The target is an acylphosphatase from a Candidatus Woesearchaeota archaeon, a member of a family of small enzymes that hydrolyze acyl phosphates. The site lies mainly on its helices, where nonpolar side chains sit among charged ones.

Target sequence: MHGLWSKAQCKDADMIALSIIIKGRVQGVHYRRFAKQLADRLGLKGWIRNLENGDVEVLVQGARYKLEIFSEGLRKGPPNSRIDSIEIKKVKEDDFSGFSIIEQT

Starting design, a 74-residue minibinder: QDRIVEVTFPLAFRDEDGDGPAALREREYTIRARKSELLEEFRMMMSIAREFFGGDFRAAERSFEEALRAAEAQ

This is the structural model for those sequences.
Amino acid sequence: MHGLWSKAQCKDADMIALSIIIKGRVQGVHYRRFAKQLADRLGLKGWIRNLENGDVEVLVQGARYKLEIFSEGLRKGPPNSRIDSIEIKKVKEDDFSGFSIIEQT
Amino acid sequence: QDRIVEVTFPLAFRDEDGDGPAALREREYTIRARKSELLEEFRMMMSIAREFFGGDFRAAERSFEEALRAAEAQ
């Protein structure tokens, strides 16, 4: 997974960051694990967490084309999930070392 | 010359049960990478697409091969 991206040979690509809110039956269905597996395969950085209102929040950063595939994965979701809506906003980039599941406090 | 190139290819993603017109879910994706790494990037993307979405990506592969040939001719 790491050879192409770990060498920073793709640093000239347009790196963007997205804040994503997913509504639906998305907690308690392994949604965050599904998203992390996909993000790790794509070499994306950021985090995912459950919100108290039942939604899932993602901050994700990487090359635009990879984020487009990631977003399609979020729309599909794992088995037993139901995605009602996805809201996406472009946000400022930050430094991340990987993609993490964050537990709500 | 190992310059940065862009290659555009279509990918079709299936809605869940296909309730709407399934043929309208095709989208174009552009890989931007060094010419020497372009094929590996594409193969990684296709491996991920098959694993997480399933389906038939032969049209995307043909489109990519054509675009790669054109990019190498420059």

Every structure and effect described here is computed, and none has been confirmed by experiment.

The binder's first helix lies against the target's Phe34, Leu38, Arg41 and Leu42 and reaches across to Tyr65, Ile69 and Lys76. The binder's strands meet the target's Tyr65, Glu68, Ile69 and Glu72. Each step makes substitutions in the working design, the best so far, and is judged against it.

Step 1 is Lys35→Arg, in the binder's first helix, where the lysine has no steady contact with the target. Predicted engagement of the target remains about the same. The pose shifts, but the arginine finds no partner either, so exchanging these positive side chains probably matters little. The starting design stays.

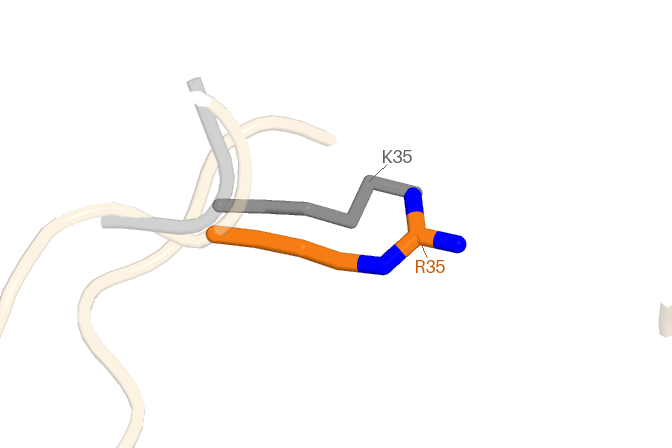
Lys35→Arg, with the old binder laid onto the new pose and no target residue near enough to draw; in close-ups the old side chain is gray, the new one orange and target residues blue. Each close-up shows one of several predicted models, with close polar atoms joined by dashes; only those that persist from model to model count as bonds in the text.

Step 2 is Arg27→Phe/Glu41→His. The binder's Arg27, on the second strand, forms a salt bridge with the target's Glu72 and lies near the like-charged Arg75. Its Glu41, on the first helix, rests against the target's Trp5, hydrogen-bonds to Tyr65 and pairs with Lys66. The substitutions weaken predicted binding, and no reliable pose emerges. Removing both salt bridges is a plausible cause, though their shares cannot be separated. Neither change is kept.

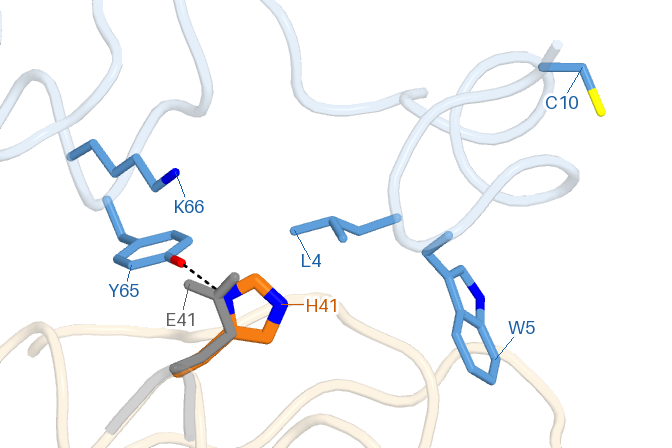
Glu41→His, with the target's Leu4, Trp5, Cys10, Tyr65 and Lys66.

Step 3 is Phe52→Tyr, in the first helix, where the phenylalanine lies against the target's Phe34, Gln37, Leu38 and Arg41. With tyrosine in place, predicted binding rises. The new ring touches only Phe34 and Leu38, while the binder's Met44 gains contact with the target's Lys66. Tyrosine may suit a nonpolar patch with a polar rim, since its hydroxyl can remain in water, but no new hydrogen bond accounts for the gain. This becomes the working design.

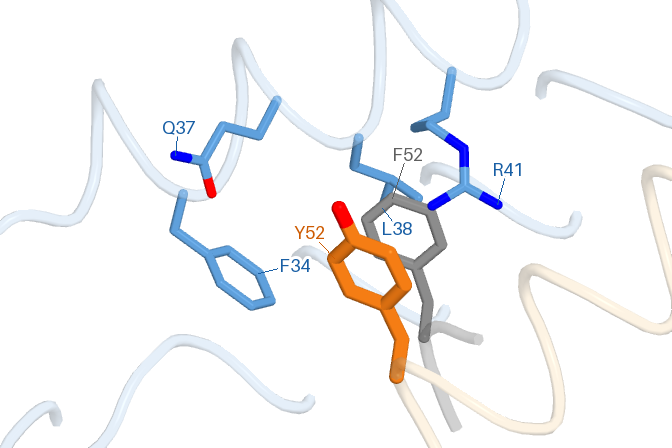
Phe52→Tyr, with the target's Phe34, Gln37, Leu38 and Arg41.

Step 4 is Ile48→Lys. This isoleucine, one helical turn before Tyr52, fits against the target's Arg41 and Leu42. Lysine here greatly weakens modelled binding to the target. The complex has no dependable pose, so the reason must be inferred: a positive charge would be partly buried against a leucine and repelled by the nearby arginine. The substitution is dropped.

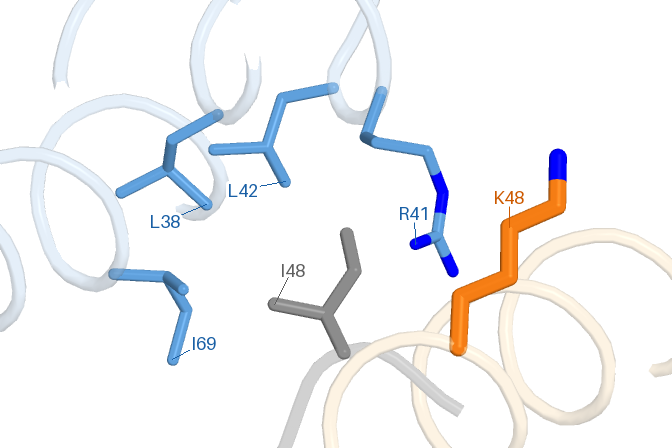
Ile48→Lys, laid onto the earlier design's pose, with the target's Leu38, Arg41, Leu42 and Ile69.

Step 5 is Met44→Leu/Ile48→Val, both in the first helix. The methionine touches the target's Leu42 and Lys66, and the isoleucine its Arg41 and Leu42. Predicted engagement by this variant intensifies. Leu44 retains only the contact with Leu42, while Val48 keeps the isoleucine's partners and adds the target's Ile69. Compact nonpolar side chains may let the helix settle closer, although neither substitution can be credited alone. Both enter the working design.

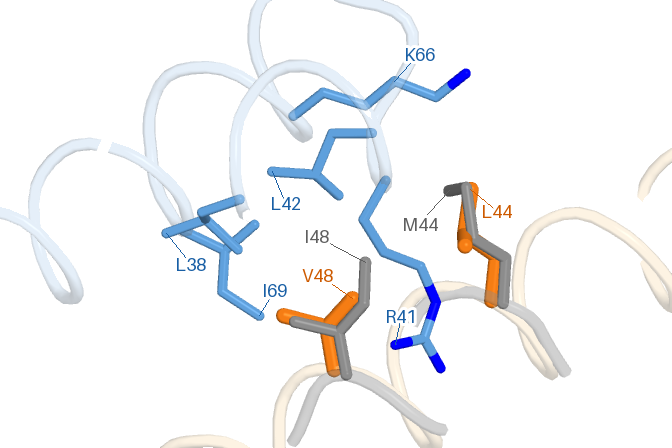
Met44→Leu/Ile48→Val, with the target's Leu38, Arg41, Leu42, Lys66 and Ile69.

Step 6 is Asp19→Asn/Ala67→Ser, in a binder loop and the second helix, and neither original residue steadily touches the target. The pair has essentially no effect on computed binding. The new residues also stay clear of the interface, which probably explains their neutrality. Contact between the binder's Arg32 and the target's Asp14 disappears at no evident cost. The working design is unchanged.

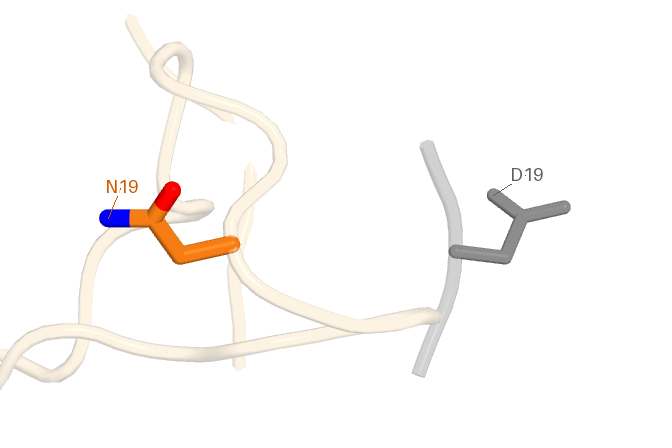
Asp19→Asn, with the old binder laid onto the new pose and no target residue near enough to draw.

Step 7 is Tyr52→Phe, which removes the hydroxyl from the ring resting on the target's Phe34 and Leu38. With phenylalanine back in place, predicted binding falls. The ring again reaches the target's Gln37 and Arg41, and its backbone hydrogen-bonds to Lys76, but the binder's Val48 loses the target's Ile69. More contacts at one position need not make a better interface, and tyrosine may seat the helix more favorably. Tyr52 stays.

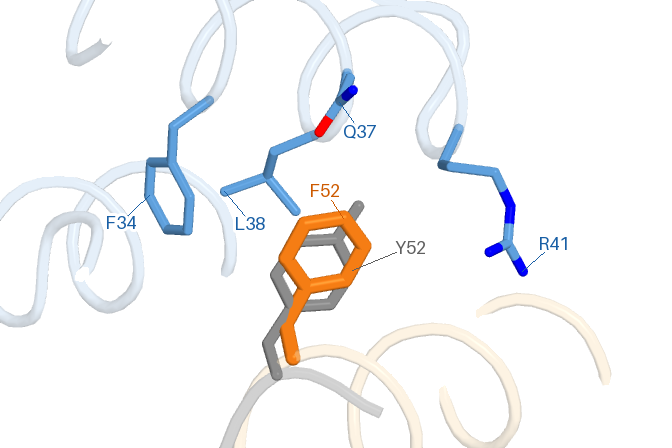
Tyr52→Phe, with the target's Phe34, Gln37, Leu38 and Arg41.

Step 8 is Ile31→Arg/Phe53→Arg. The binder's Ile31, on the second strand, leans on the target's Tyr65, and its Phe53, on the first helix, covers Ile69, Glu72, Gly73 and Lys76. These substitutions sharply weaken predicted binding, and the binder adopts a different pose. Arg31 still touches Tyr65 and forms a salt bridge with the target's Asp12, but Arg53 holds no steady contact. Glycine leaves room for a flat ring against a helix, and losing that fit probably outweighs the new ion pair. The variant is set aside.

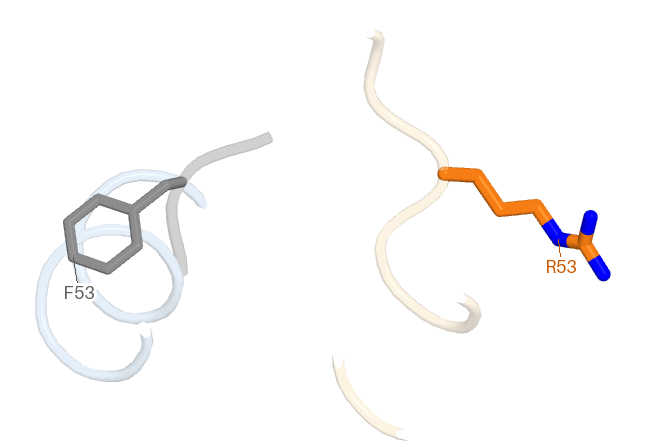
Phe53→Arg, with the old binder laid onto the new pose and no target residue near enough to draw.

Step 9 is Arg27→Tyr/Tyr29→Arg, on the second strand. Arg27 lies against the target's Glu72 and pairs with its charge, while Tyr29 covers Glu68 and Ile69. Modelled engagement wanes severely, and no trustworthy pose is found. The strand still carries an arginine and a tyrosine, so placement seems to matter: the exchange would move the charge toward Ile69 and leave a ring facing Glu72. It is not adopted.

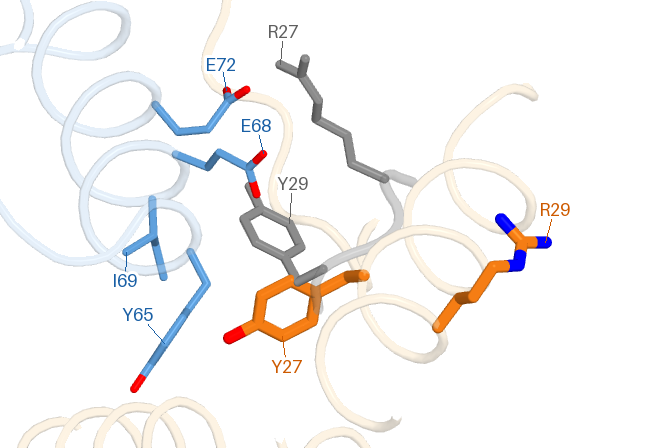
Arg27→Tyr/Tyr29→Arg, laid onto the earlier design's pose, with the target's Tyr65, Glu68, Ile69 and Glu72.

Step 10 is Arg25→Asn/Phe53→Val. The binder's Arg25, on the second strand, forms a salt bridge with the target's Glu72 near Arg75, and Phe53 spans the patch from Ile69 to Lys76. Together the changes greatly weaken predicted binding. In a shifted pose, Asn25 has no steady partner and Val53 reaches only Glu72. The binder's Met45 gains the target's Lys66, but Val48 loses Ile69 and Arg32 loses Asp14. Valine is probably too small to replace the ring, and the missing salt bridge may add to the damage. Both are discarded.

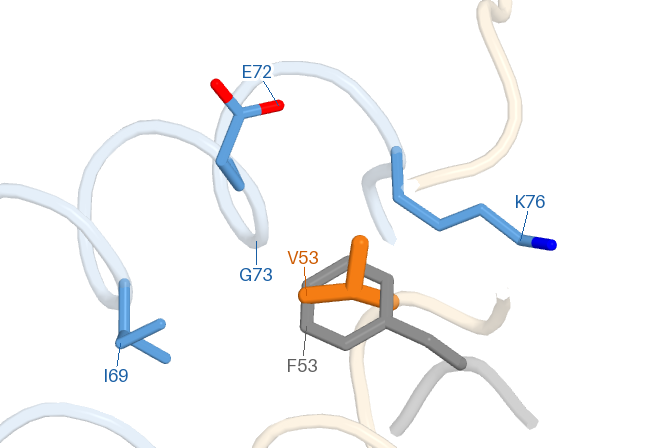
Phe53→Val, with the target's Ile69, Glu72, Gly73 and Lys76.

Step 11 is Ala33→Leu/Glu37→Ile, in the binder's second strand and first helix, where neither residue has a steady target contact. With these in place, computed binding falls steeply. Leu33 now touches the target's Asp12 and Ile37 has no partner, while the binder's Arg32 and Val48 lose the target's Asp14 and Ile69, respectively. The contacts do not readily explain so large a fall, though added bulk might disturb how strand and helix fit together. The working design stands.

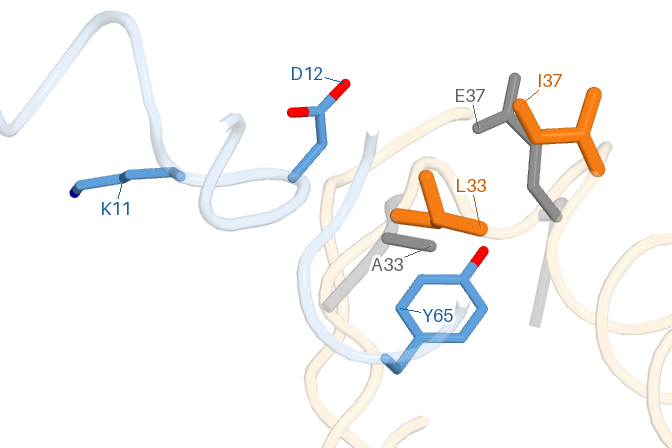
Ala33→Leu/Glu37→Ile, with the target's Lys11, Asp12 and Tyr65.

Step 12 is Glu41→Gln/Tyr52→Phe. The binder's Glu41 hydrogen-bonds to the target's Tyr65 and pairs with Lys66, and Tyr52 rests on Phe34 and Leu38. The combination weakens predicted binding to the target. Neutral Gln41 keeps the hydrogen bond but loses the salt bridge, and Phe52 again extends to the target's Gln37 and Arg41. Because Tyr52→Phe is unfavorable by itself, this step cannot establish what the salt bridge is worth. Neither is carried forward.

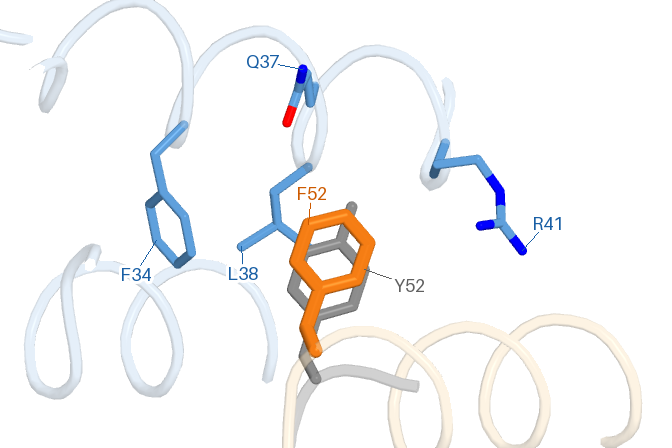
Tyr52→Phe, with the target's Phe34, Gln37, Leu38 and Arg41.

Step 13 is Ile31→Thr/Tyr52→Val, replacing the binder residues that touch the target's Tyr65 and its Phe34 and Leu38, respectively. Predicted engagement stays roughly level, although the pose shifts. Thr31 only grazes the target's Ala63 and Tyr65, while Val52 moves to Ile69 and Glu72 and makes a backbone hydrogen bond to Lys76. The binder's Phe9 and Leu11 gain Tyr65, and Phe13 gains Glu68. Meanwhile Arg27 loses its salt bridge, Tyr29 its contact with Ile69, and Glu41 its hydrogen bond. Gains apparently offset losses in this rearranged interface, and the working design is retained.

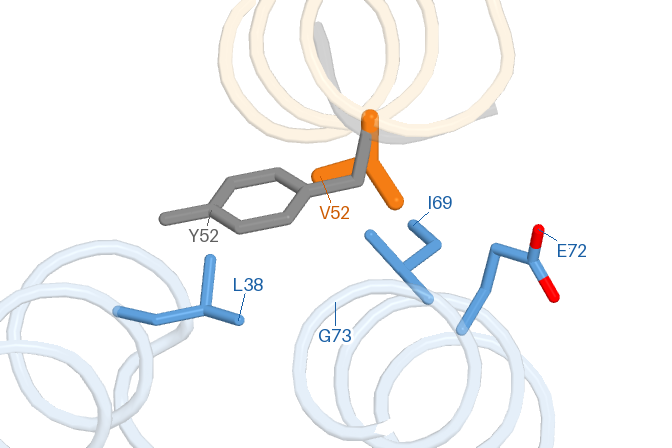
Tyr52→Val, with the old binder laid onto the new pose, and the target's Leu38, Ile69, Glu72 and Gly73.

Step 14 is Tyr29→Leu/Ala33→Gly, both on the second strand. The tyrosine covers the target's Glu68 and Ile69, and the alanine makes no steady contact. The pair markedly weakens modelled binding. Leu29 keeps the same partners and Gly33 has none. The binder's Arg25 picks up the target's Arg75 and Arg27 pairs with Glu68, but Arg32 loses Asp14 and Val48 loses Ile69. Leucine may cover the surface less well, or glycine may loosen the strand; the contacts do not settle which. The variant is dropped.

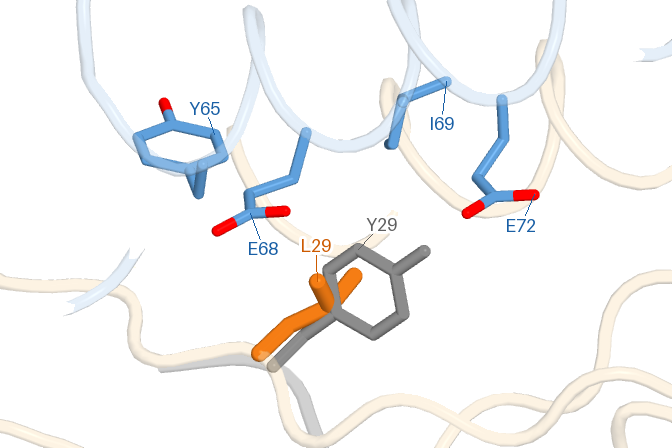
Tyr29→Leu, with the target's Tyr65, Glu68, Ile69 and Glu72.

Step 15 is Tyr29→Trp/Phe53→His, changing two binder rings that share the target's Ile69. Tyr29 also touches Glu68, and Phe53 touches Glu72, Gly73 and Lys76. With both in place, predicted binding falls a long way. Trp29 extends to Glu72 and the backbone of the binder's Tyr52 bonds to Lys76, but His53 merely brushes Glu72 and Lys76. The smaller, more polar ring probably fails to cover the patch, though tryptophan's bulk could contribute. Neither is kept.

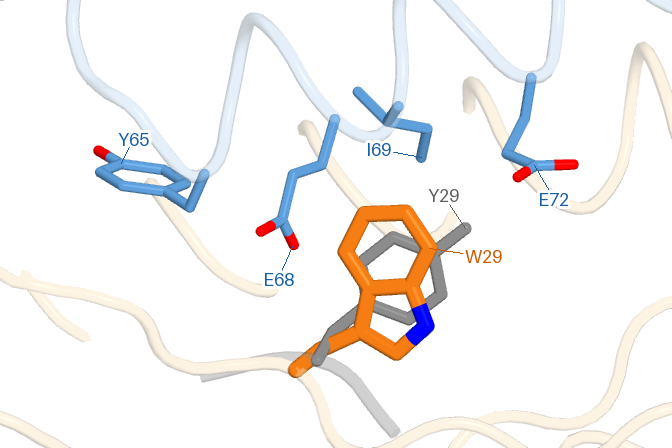
Tyr29→Trp, with the target's Tyr65, Glu68, Ile69 and Glu72.

Step 16 is Phe13→Leu/Glu65→Arg. The binder's Phe13, on the first strand, touches the target's Glu72, while its Glu65, on the second helix, has no steady target contact. These changes strengthen predicted binding to the target. Leu13 only skims the target's Ile69 and Arg65 finds no partner, but the binder's Arg14 gains a backbone hydrogen bond to the target's Lys76. A smaller side chain may let the strand approach, or the charge reversal may act indirectly. Both join the working design.

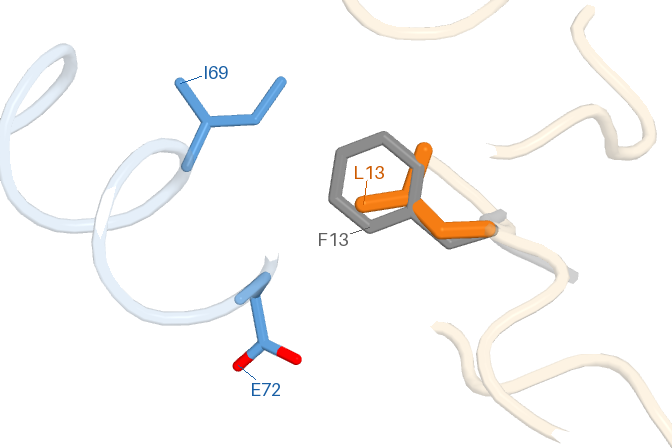
Phe13→Leu, with the target's Ile69 and Glu72.

This is the best design overall, carrying Phe13→Leu/Met44→Leu/Ile48→Val/Phe52→Tyr/Glu65→Arg. It is predicted to bind far better than the start, with a confidently modelled interface.

Final design: QDRIVEVTFPLALRDEDGDGPAALREREYTIRARKSELLEEFRLMMSVAREYFGGDFRAAERSFREALRAAEAQ

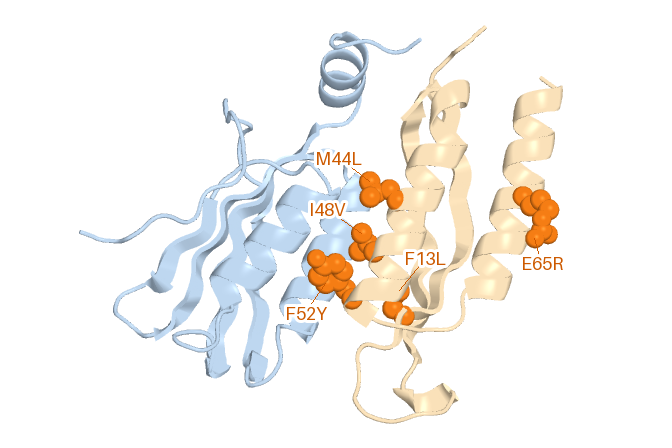
The whole final complex, with the target pale blue, the binder pale orange and the side chains that differ from the start as orange spheres.

The predictions favor a binder that surrounds the target's Ile69 with nonpolar side chains, supplied here by Tyr29, Met45, Val48 and Phe53. Phenylalanine appears best suited to binder position 53, over the target's Gly73, since every variant replacing it fares far worse. The same holds for tyrosine at 29, although both positions change only alongside other substitutions. At 52, tyrosine is preferred to phenylalanine against the target's Phe34 and Leu38. Positions 44 and 48 favor compact nonpolar residues, leucine and valine as a pair.

Around this center, the best design keeps complementary charges: the binder's Arg27 meets the target's Glu72, its Glu41 meets Lys66, and its Glu51 meets Arg41, though none is tested alone. Leucine at 13 with arginine at 65 is also favored. The predictions argue against lysine at 48, against small or polar replacements at 53, and against exchanging the charge and ring at 27 and 29. They also advise care around 33 and 37, where variants fare badly even though the original residues have no steady contact with the target.